The target is a type II toxin-antitoxin system HicA family toxin from Candidatus Paceibacterota.

Target sequence: MGNLPRKRKKILAVLECLGFVLDVGTGRGGHYKYRHPSRVPIVDNQRPFIMVPRHDFEHGNLHQIIERELMCFGFSKKEIKDCC

Starting antibody Fv, with heavy (HC) and light (LC) chains each numbered sequentially: VH: QVQLQQPGAELVMPGASVKLSCKASGYTFTSSFMHWVKQRPGEGLEWIGEIFVVLGFTNDNQKFKGKATLTVDKSSSTAYMQLSSLTSEDSAVYYCAREQMGEDPTLAMDYWGQGTSVTVSS VL: DIQMTQSPSSLSASLGGKVTITCKASQDIYSSLAWYQHKPGKGPRLLIHYASTLFPGIPSRFSGSGSGRDYSFSISNLEPVDIATYYCLQTYDPWTFGAGTKLELK

A model of the two together, with the target as the first chain:
């Protein structure tokens, strides 16, 4: 089973716990960008931010997508779980 | 072009171990998970587990705990699965399959090897 | 573990026809489902991911739908090259395949 909660508000709390910061200058397209001040992606095709929709998404698989993206920043499943 | 090369066949003795290889080319090996899948003769596909190549983190199907061990050699772009304590139940075709990582992941195995047929002699 | 109940186990259909295969999950998998084609002597081929998203290069006569626990896969305008076994795969966690559906042409 994945570590991330499905609810948007809880996912945002996990991102903040892991040290991600909202990029306030990017309020376009119905998504927020979350950047990490000291972590860079460890895989080639991961942009240096995580996109989170402005609206709830608990009925889809975005939490699994975000968990995969967090691993692309080098976080272990244990580190992610500790912030849940 | 993405390719996953596997040896065609392995004949092994009961009780032994075998280490199956999967050589990747045509993409960035470290930007992926590698998955392994089993298919016994006349049966369906069964997921064995996954390894996150860049960090070596694994997630295994509970049914294969103690049977299958997943590793990678990043310098040769090769993934490995070791099967231990072989029995006739381990006679099967074993596939490796890639999951591409990065933004907007598919959460699916998109490219597969041709499989290695393992026969455990009786 | 999440169990995937795939139906039917086998099908016979005519060239140019349409078939539908179903998979039911033992719990909600939130559309984390893929469909594969598998022919003897080859590795499986990804057709559809996220329940309904066609993988690049796959013909549009393949389609998928569903949500929650109930998912469907269809092939329209059947061709001889569609003779294969088809599997659903849930990718919620841990990953599990359906039992497969063998498609034959009449």
């Amino acid at each position: 089973m994945g570590n991330l909660p499905r609810k948007r508000k809880k996912i945002l709390a996990v991102l903040e716990c892991l040290g991600f910061v909202l990029d306030v200058g990017t309020g376009r397209g119905g998504h927020y960008k979350y950047r990490h001040p000291s972590r860079v992606p460890i895989v080639d095709n991961q942009r240096p931010f995580i996109m989170v929709p402005r609206h709830d998404f608990e009925h889809g698989n975005l939490h699994q997508i975000i968990e995969r993206e967090l691993m692309c920043f080098g976080f272990s499943k244990k580190e992610i779980k500790d912030c849940c | 072009q993405v390719q996953l090369q596997q040896p065609g066949a392995e004949l092994v003795m009961p009780g032994a171990s075998v280490k199956l290889s999967c050589k990747a080319s045509g993409y960035t090996f470290t930007s992926s998970f590698m998955h392994w899948v089993k298919q016994r003769p006349g049966e369906g596909l069964e997921w064995i587990g996954e390894i996150f190549v860049v960090l070596g983190f694994t997630n295994d199907n509970q049914k294969f705990k103690g049977k299958a061990t997943l590793t990678v050699d990043k310098s040769s772009s090769t993934a490995y699965m070791q099967l231990s304590s072989l029995t006739s139940e381990d006679s099967a075709v074993y596939y490796c399959a890639r999951e591409q990582m990065g933004e907007d992941p598919t959460l699916a195995m998109d490219y597969w090897g041709q499989g290695t047929s393992v026969t455990v002699s009786s | 573990d999440i169990q995937m109940t795939q139906s039917p186990s086998s099908l016979s259909a005519s060239l140019g026809g349409k078939v539908t295969i179903t998979c039911k999950a033992s719990q909600d998998i939130y559309s984390s489902l893929a469909w594969y084609q598998h022919k003897p002597g080859k590795g499986p081929r990804l057709l559809i991911h996220y329940a309904s998203t066609l993988f690049p290069g796959i013909p549009s006569r393949f389609s998928g739908s569903g949500s929650g626990r109930d998912y469907s896969f269809s092939i329209s305008n059947l061709e001889p090259v569609d003779i294969a076994t088809y599997y659903c795969l849930q990718t919620y966690d841990p990953w599990t395949f359906g039992a497969g559906t063998k498609l034959e042409l009449k």

All structures and substitution effects here are computed predictions, not measurements.

## HC F57W

HC F57, in CDR-H2, rests against target S76. With HC F57W, is predicted binding tightened or loosened?

Tightened, and by a wide margin. Tryptophan spreads across target G74, F75 and S76, while HC L55 gives up its contact with G74. The broader ring probably covers this loop more fully. The substitution is carried forward.

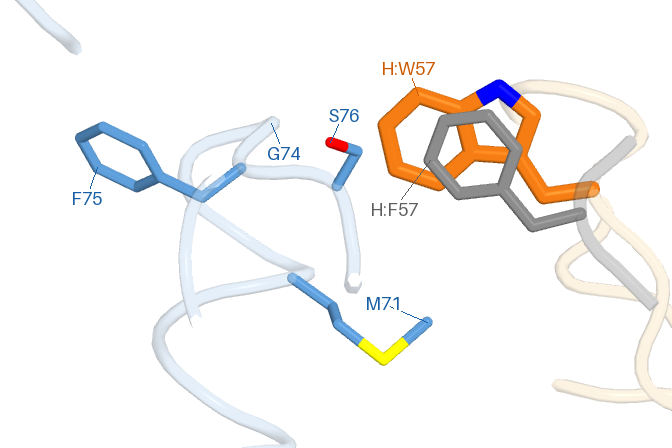
HC F57W beside target M71, G74, F75 and S76, with the old side chain gray, the new one orange and target residues blue. The close-ups each come from a single predicted structure, whose polar contacts are dashed; the text counts only contacts that most of the models share.

## HC S31K

HC S31, in CDR-H1, hydrogen-bonds to the backbone and side chain of target D44. Does HC S31K leave predicted affinity intact?

No, it drops sharply. Lysine trades those bonds for contact with target V43 and a hydrogen bond to the N45 backbone. Among other shifts, HC M101 loses its bond to target N45 and HC L107 leaves target R68. The loss of the D44 interaction may contribute, along with these wider changes.

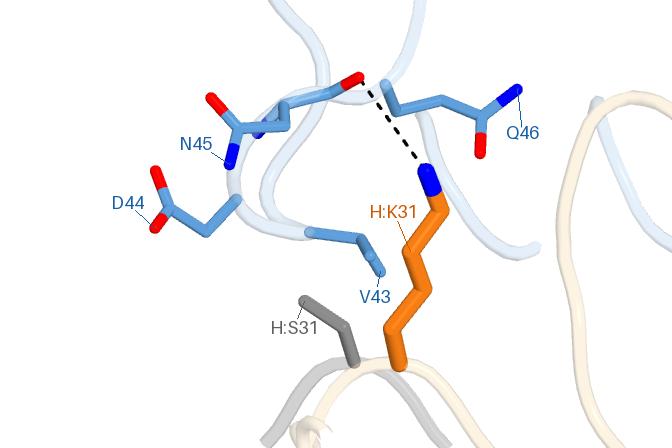
HC S31K beside target V43, D44, N45 and Q46.

## HC L55F

HC L55, in CDR-H2, leans on target I42. How is the HC L55F variant expected to bind compared with the running best?

Much more weakly. Phenylalanine keeps I42 and reaches target G74, and new polar contacts appear elsewhere, so the contacts do not explain the decline. One possibility is that a rigid ring fits poorly beside HC W57, which already covers G74.

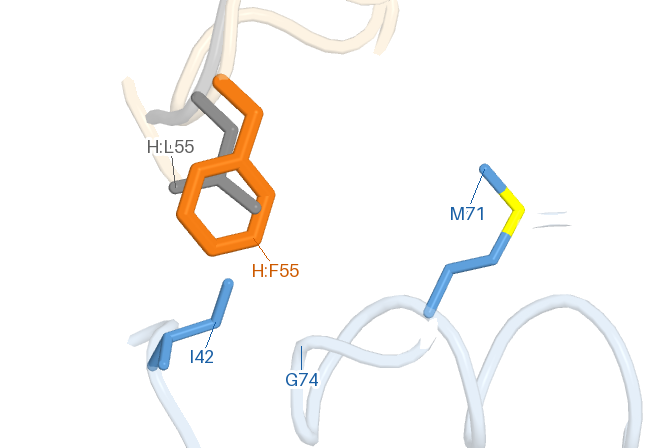
HC L55F beside target I42, M71 and G74.

## LC Y30Q

LC Y30, in CDR-L1, lies against target R6 and H63 and hydrogen-bonds to R6. Up, down or flat: where does LC Y30Q take predicted binding?

Down. Glutamine still touches R6, but the hydrogen bond and the H63 contact are gone. Glutamine may sit poorly here, though this alone does not show that the position needs a ring.

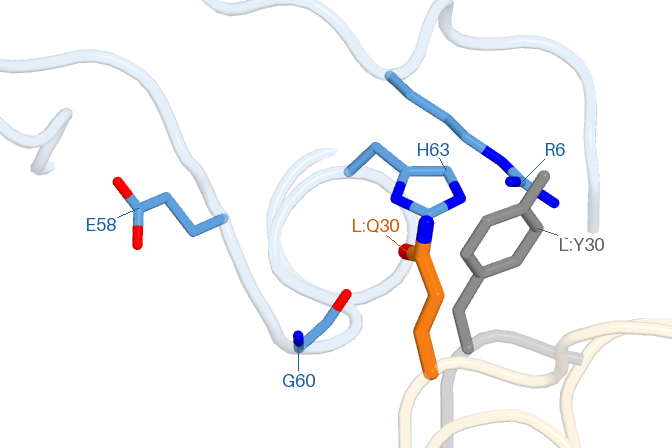
LC Y30Q beside target R6, E58, G60 and H63.

## LC Y92G

LC Y92, in CDR-L3, contacts H63 and Q64 on a target helix and hydrogen-bonds to H63. With LC Y92G, does modelled binding tighten or loosen?

It tightens. Glycine only grazes Q64, while HC E50 gains a salt bridge to target K77. Removing the bulky ring may let the two proteins settle together more favorably, outweighing the local losses. LC Y92G joins HC F57W in the running best.

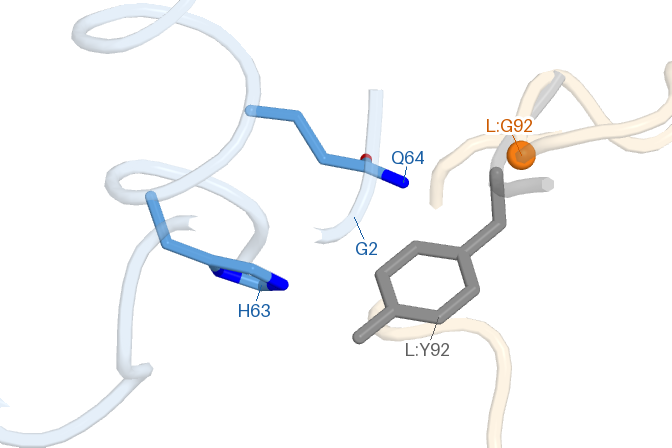
LC Y92G beside target G2, H63 and Q64.

## HC P105M

HC P105, in CDR-H3, touches I65 on the same target helix. Does HC P105M leave predicted affinity unchanged?

No, it actually increases. Methionine keeps I65 and extends to target R68, and HC F52 picks up target C72. The longer, flexible side chain probably suits the greasy surface formed by isoleucine and the hydrocarbon stem of arginine. This substitution is also kept.

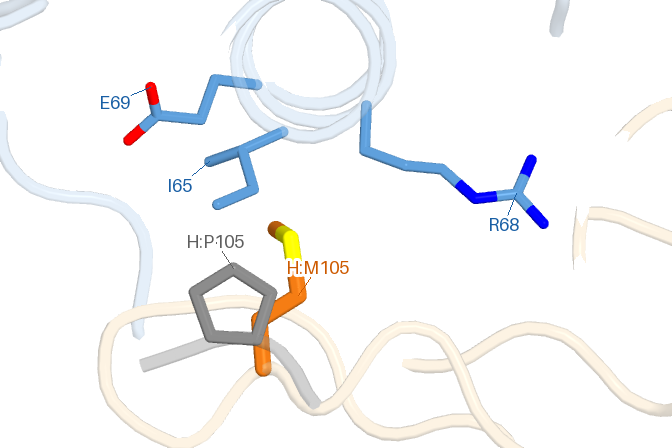
HC P105M beside target I65, R68 and E69.

## LC S32R

LC S32, in CDR-L1, hydrogen-bonds to target N61 and Q64. How does the LC S32R variant compare with the running best?

It is predicted to bind more weakly. Arginine lies against Q64 but makes neither bond, and LC Y30 loses touch with target H63. A long, charged side chain may be hard to accommodate so close to the helix.

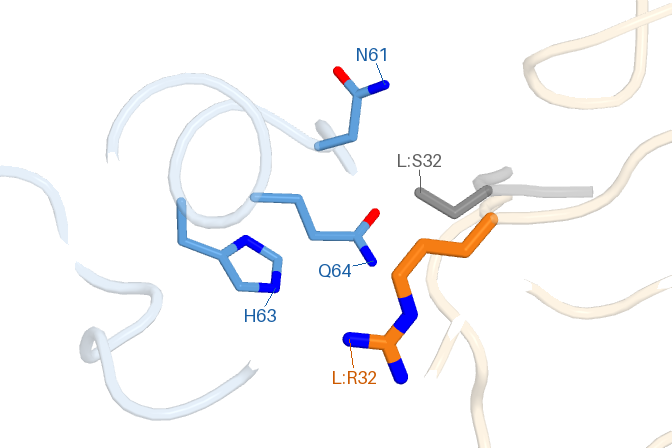
LC S32R beside target N61, H63 and Q64.

## HC E99L

HC E99, in CDR-H3, forms a salt bridge with target R68. Is computed binding up, down or flat with HC E99L?

Down. Leucine touches R68 but cannot balance its charge, which is the likely cost. Contacts also shift elsewhere: the binder gains some at target M1 and V43 and loses others at N61, H63 and I65.

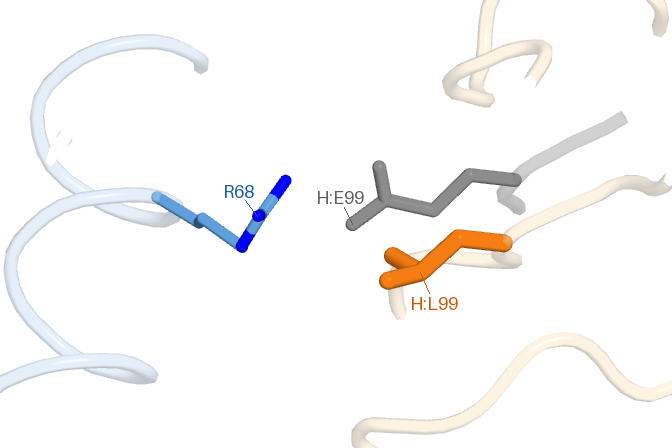
HC E99L beside target R68.

## LC S32Y

The running best retains LC S32 and its hydrogen bonds to target N61 and Q64. With LC S32Y, is predicted binding tightened or loosened?

Loosened, and greatly. Tyrosine contacts target G60, N61, H63 and Q64, hydrogen-bonding to H63 and the G60 backbone, while LC Y30 again loses H63. Together with the arginine result, this suggests that bulk crowds the site, however rich the new contacts look.

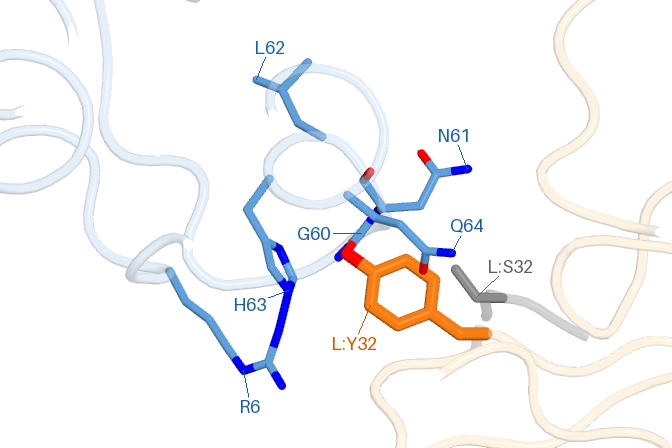
LC S32Y beside target R6, G60, N61, L62, H63 and Q64.

## LC Y30G

LC Y30 now rests against target R6, N61 and H63. Does LC Y30G leave modelled affinity intact?

Yes, essentially. Glycine only brushes target R6, G60 and N61, and LC S32 loses its bond to N61. However, LC D28 gains a salt bridge and a backbone hydrogen bond to R6, and the LC T91 backbone bonds to target Q64. These gains may offset the missing ring. The running best keeps tyrosine.

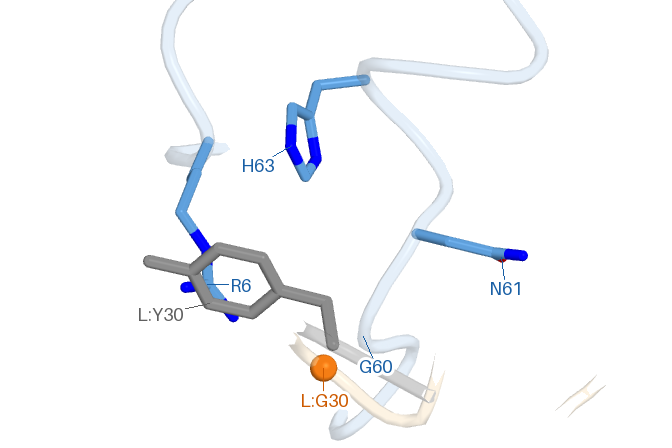
LC Y30G beside target R6, G60, N61 and H63.

## HC F52W

HC F52, in CDR-H2, sits on a hydrophobic patch of target I42, V43, M71 and C72. How is the HC F52W variant expected to bind relative to the running best?

Far more weakly. Tryptophan keeps V43, M71 and C72 and hydrogen-bonds to the M71 backbone, but loses I42. HC E103 also stops packing against target R47. The patch seems sized for phenylalanine, so the larger ring may disturb the fit.

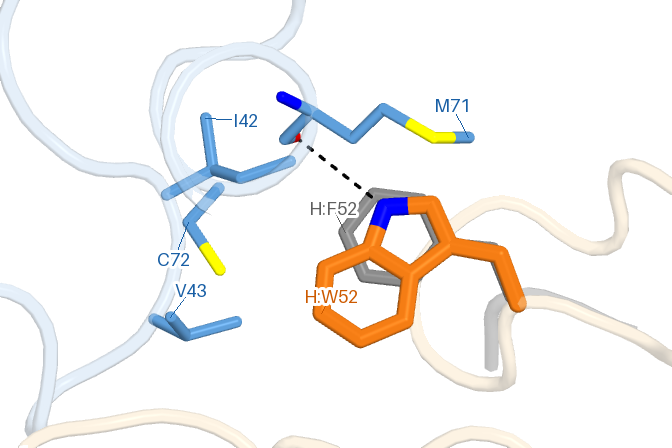
HC F52W beside target I42, V43, M71 and C72.

## LC S32A

LC S32 offers a small polar side chain to target N61 and Q64, hydrogen-bonding to both. Up, down or flat: what does LC S32A do to predicted binding?

Flat. Alanine makes only faint contact with either residue, so the hydrogen bonds appear dispensable. Set beside arginine and tyrosine, it suggests that small size matters most here. Serine stays.

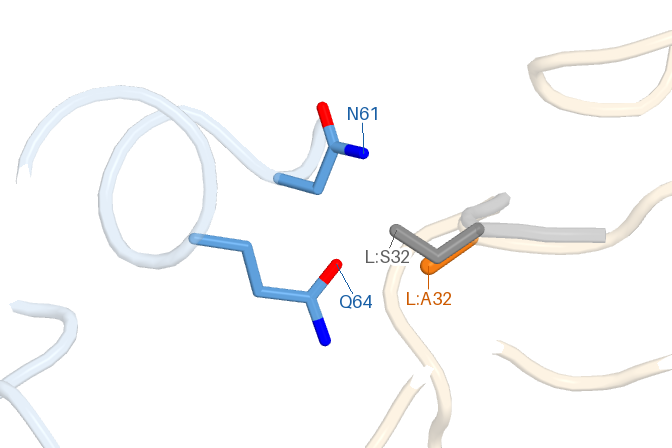
LC S32A beside target N61 and Q64.

## HC S31R

HC S31 now hydrogen-bonds only to the backbone of target D44. With HC S31R, does computed binding tighten or loosen?

Seemingly neither. Arginine lies along target V43 and N45 and forms a salt bridge with D44, while HC F52 loses target C72. Staying engaged with D44 may be why arginine is tolerated where lysine is not, although the running best has changed between the two variants. Serine is retained.

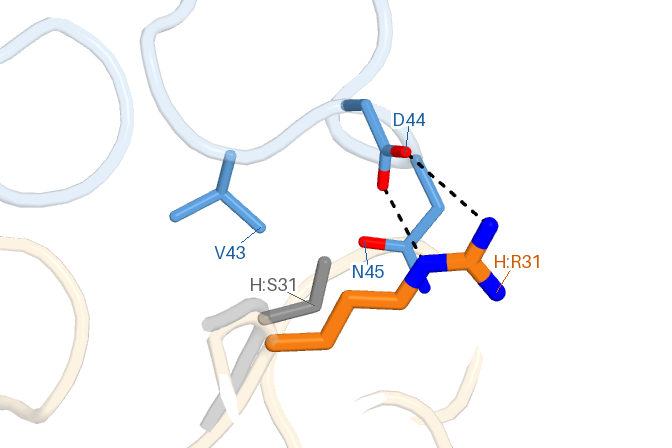
HC S31R beside target V43, D44 and N45.

## LC Y30N

LC Y30 still contacts target R6, N61 and H63. Does LC Y30N preserve predicted affinity?

Yes, it stays about the same, and the running best stands. Asparagine keeps R6 and H63, and the LC T91 backbone bonds to target Q64, as it does with glycine. The ring appears optional. Glutamine's poorer result may reflect a lack of such compensation, or the earlier design in which it is tested.

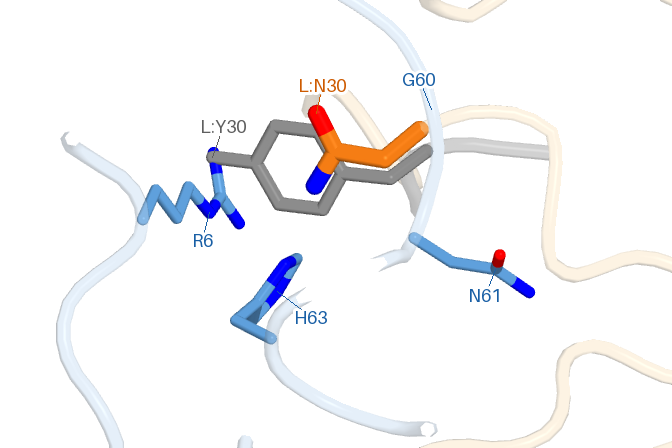
LC Y30N beside target R6, G60, N61 and H63.

## LC Y50T

LC Y50, in CDR-L2, lies against target loop residues G60 and N61. How does the LC Y50T variant compare with the running best?

It is predicted to bind about as well. Threonine scarcely reaches N61, suggesting that the ring's contact with this loop contributes little. The substitution is not carried forward.

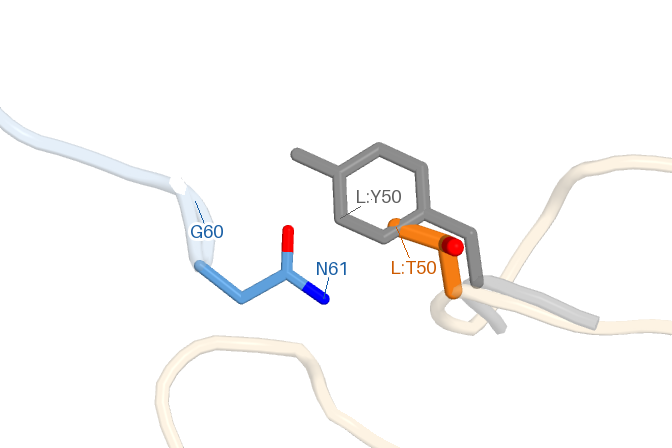
LC Y50T beside target G60 and N61.

## What the target wants

The best design overall is HC F57W + HC P105M + LC Y92G. It is predicted to bind far better than the start, and its interface is modelled with confidence.

Final sequence: VH: QVQLQQPGAELVMPGASVKLSCKASGYTFTSSFMHWVKQRPGEGLEWIGEIFVVLGWTNDNQKFKGKATLTVDKSSSTAYMQLSSLTSEDSAVYYCAREQMGEDMTLAMDYWGQGTSVTVSS VL: DIQMTQSPSSLSASLGGKVTITCKASQDIYSSLAWYQHKPGKGPRLLIHYASTLFPGIPSRFSGSGSGRDYSFSISNLEPVDIATYYCLQTGDPWTFGAGTKLELK

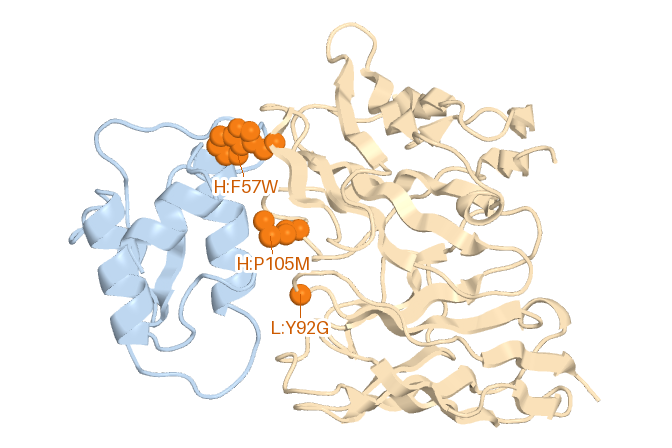
The final complex, with the target pale blue, the binder pale orange and side chains that differ from the start as orange spheres.

The predictions favor an interface carried mainly by the heavy chain. They prefer a broad aromatic at HC 57 over target G74 to S76, phenylalanine at HC 52 on the hydrophobic patch around target M71, and leucine at HC 55 against target I42. Target R68 suits a mix of charge and grease: an acid at HC 99 and a flexible hydrophobic side chain at HC 105. Salt bridges from HC E50 to target R68 and K77, and from HC E103 to target R47, also appear, though no variant tests them.

On the light chain, the predictions favor leaving room, with glycine at LC 92 and serine or alanine at LC 32. LC 50 tolerates threonine, and LC 30 glycine or asparagine. The substitutions to avoid are larger rings at HC 52 and HC 55, bulk at LC 32, leucine at HC 99 and, at least in the setting tested, lysine at HC 31 and glutamine at LC 30.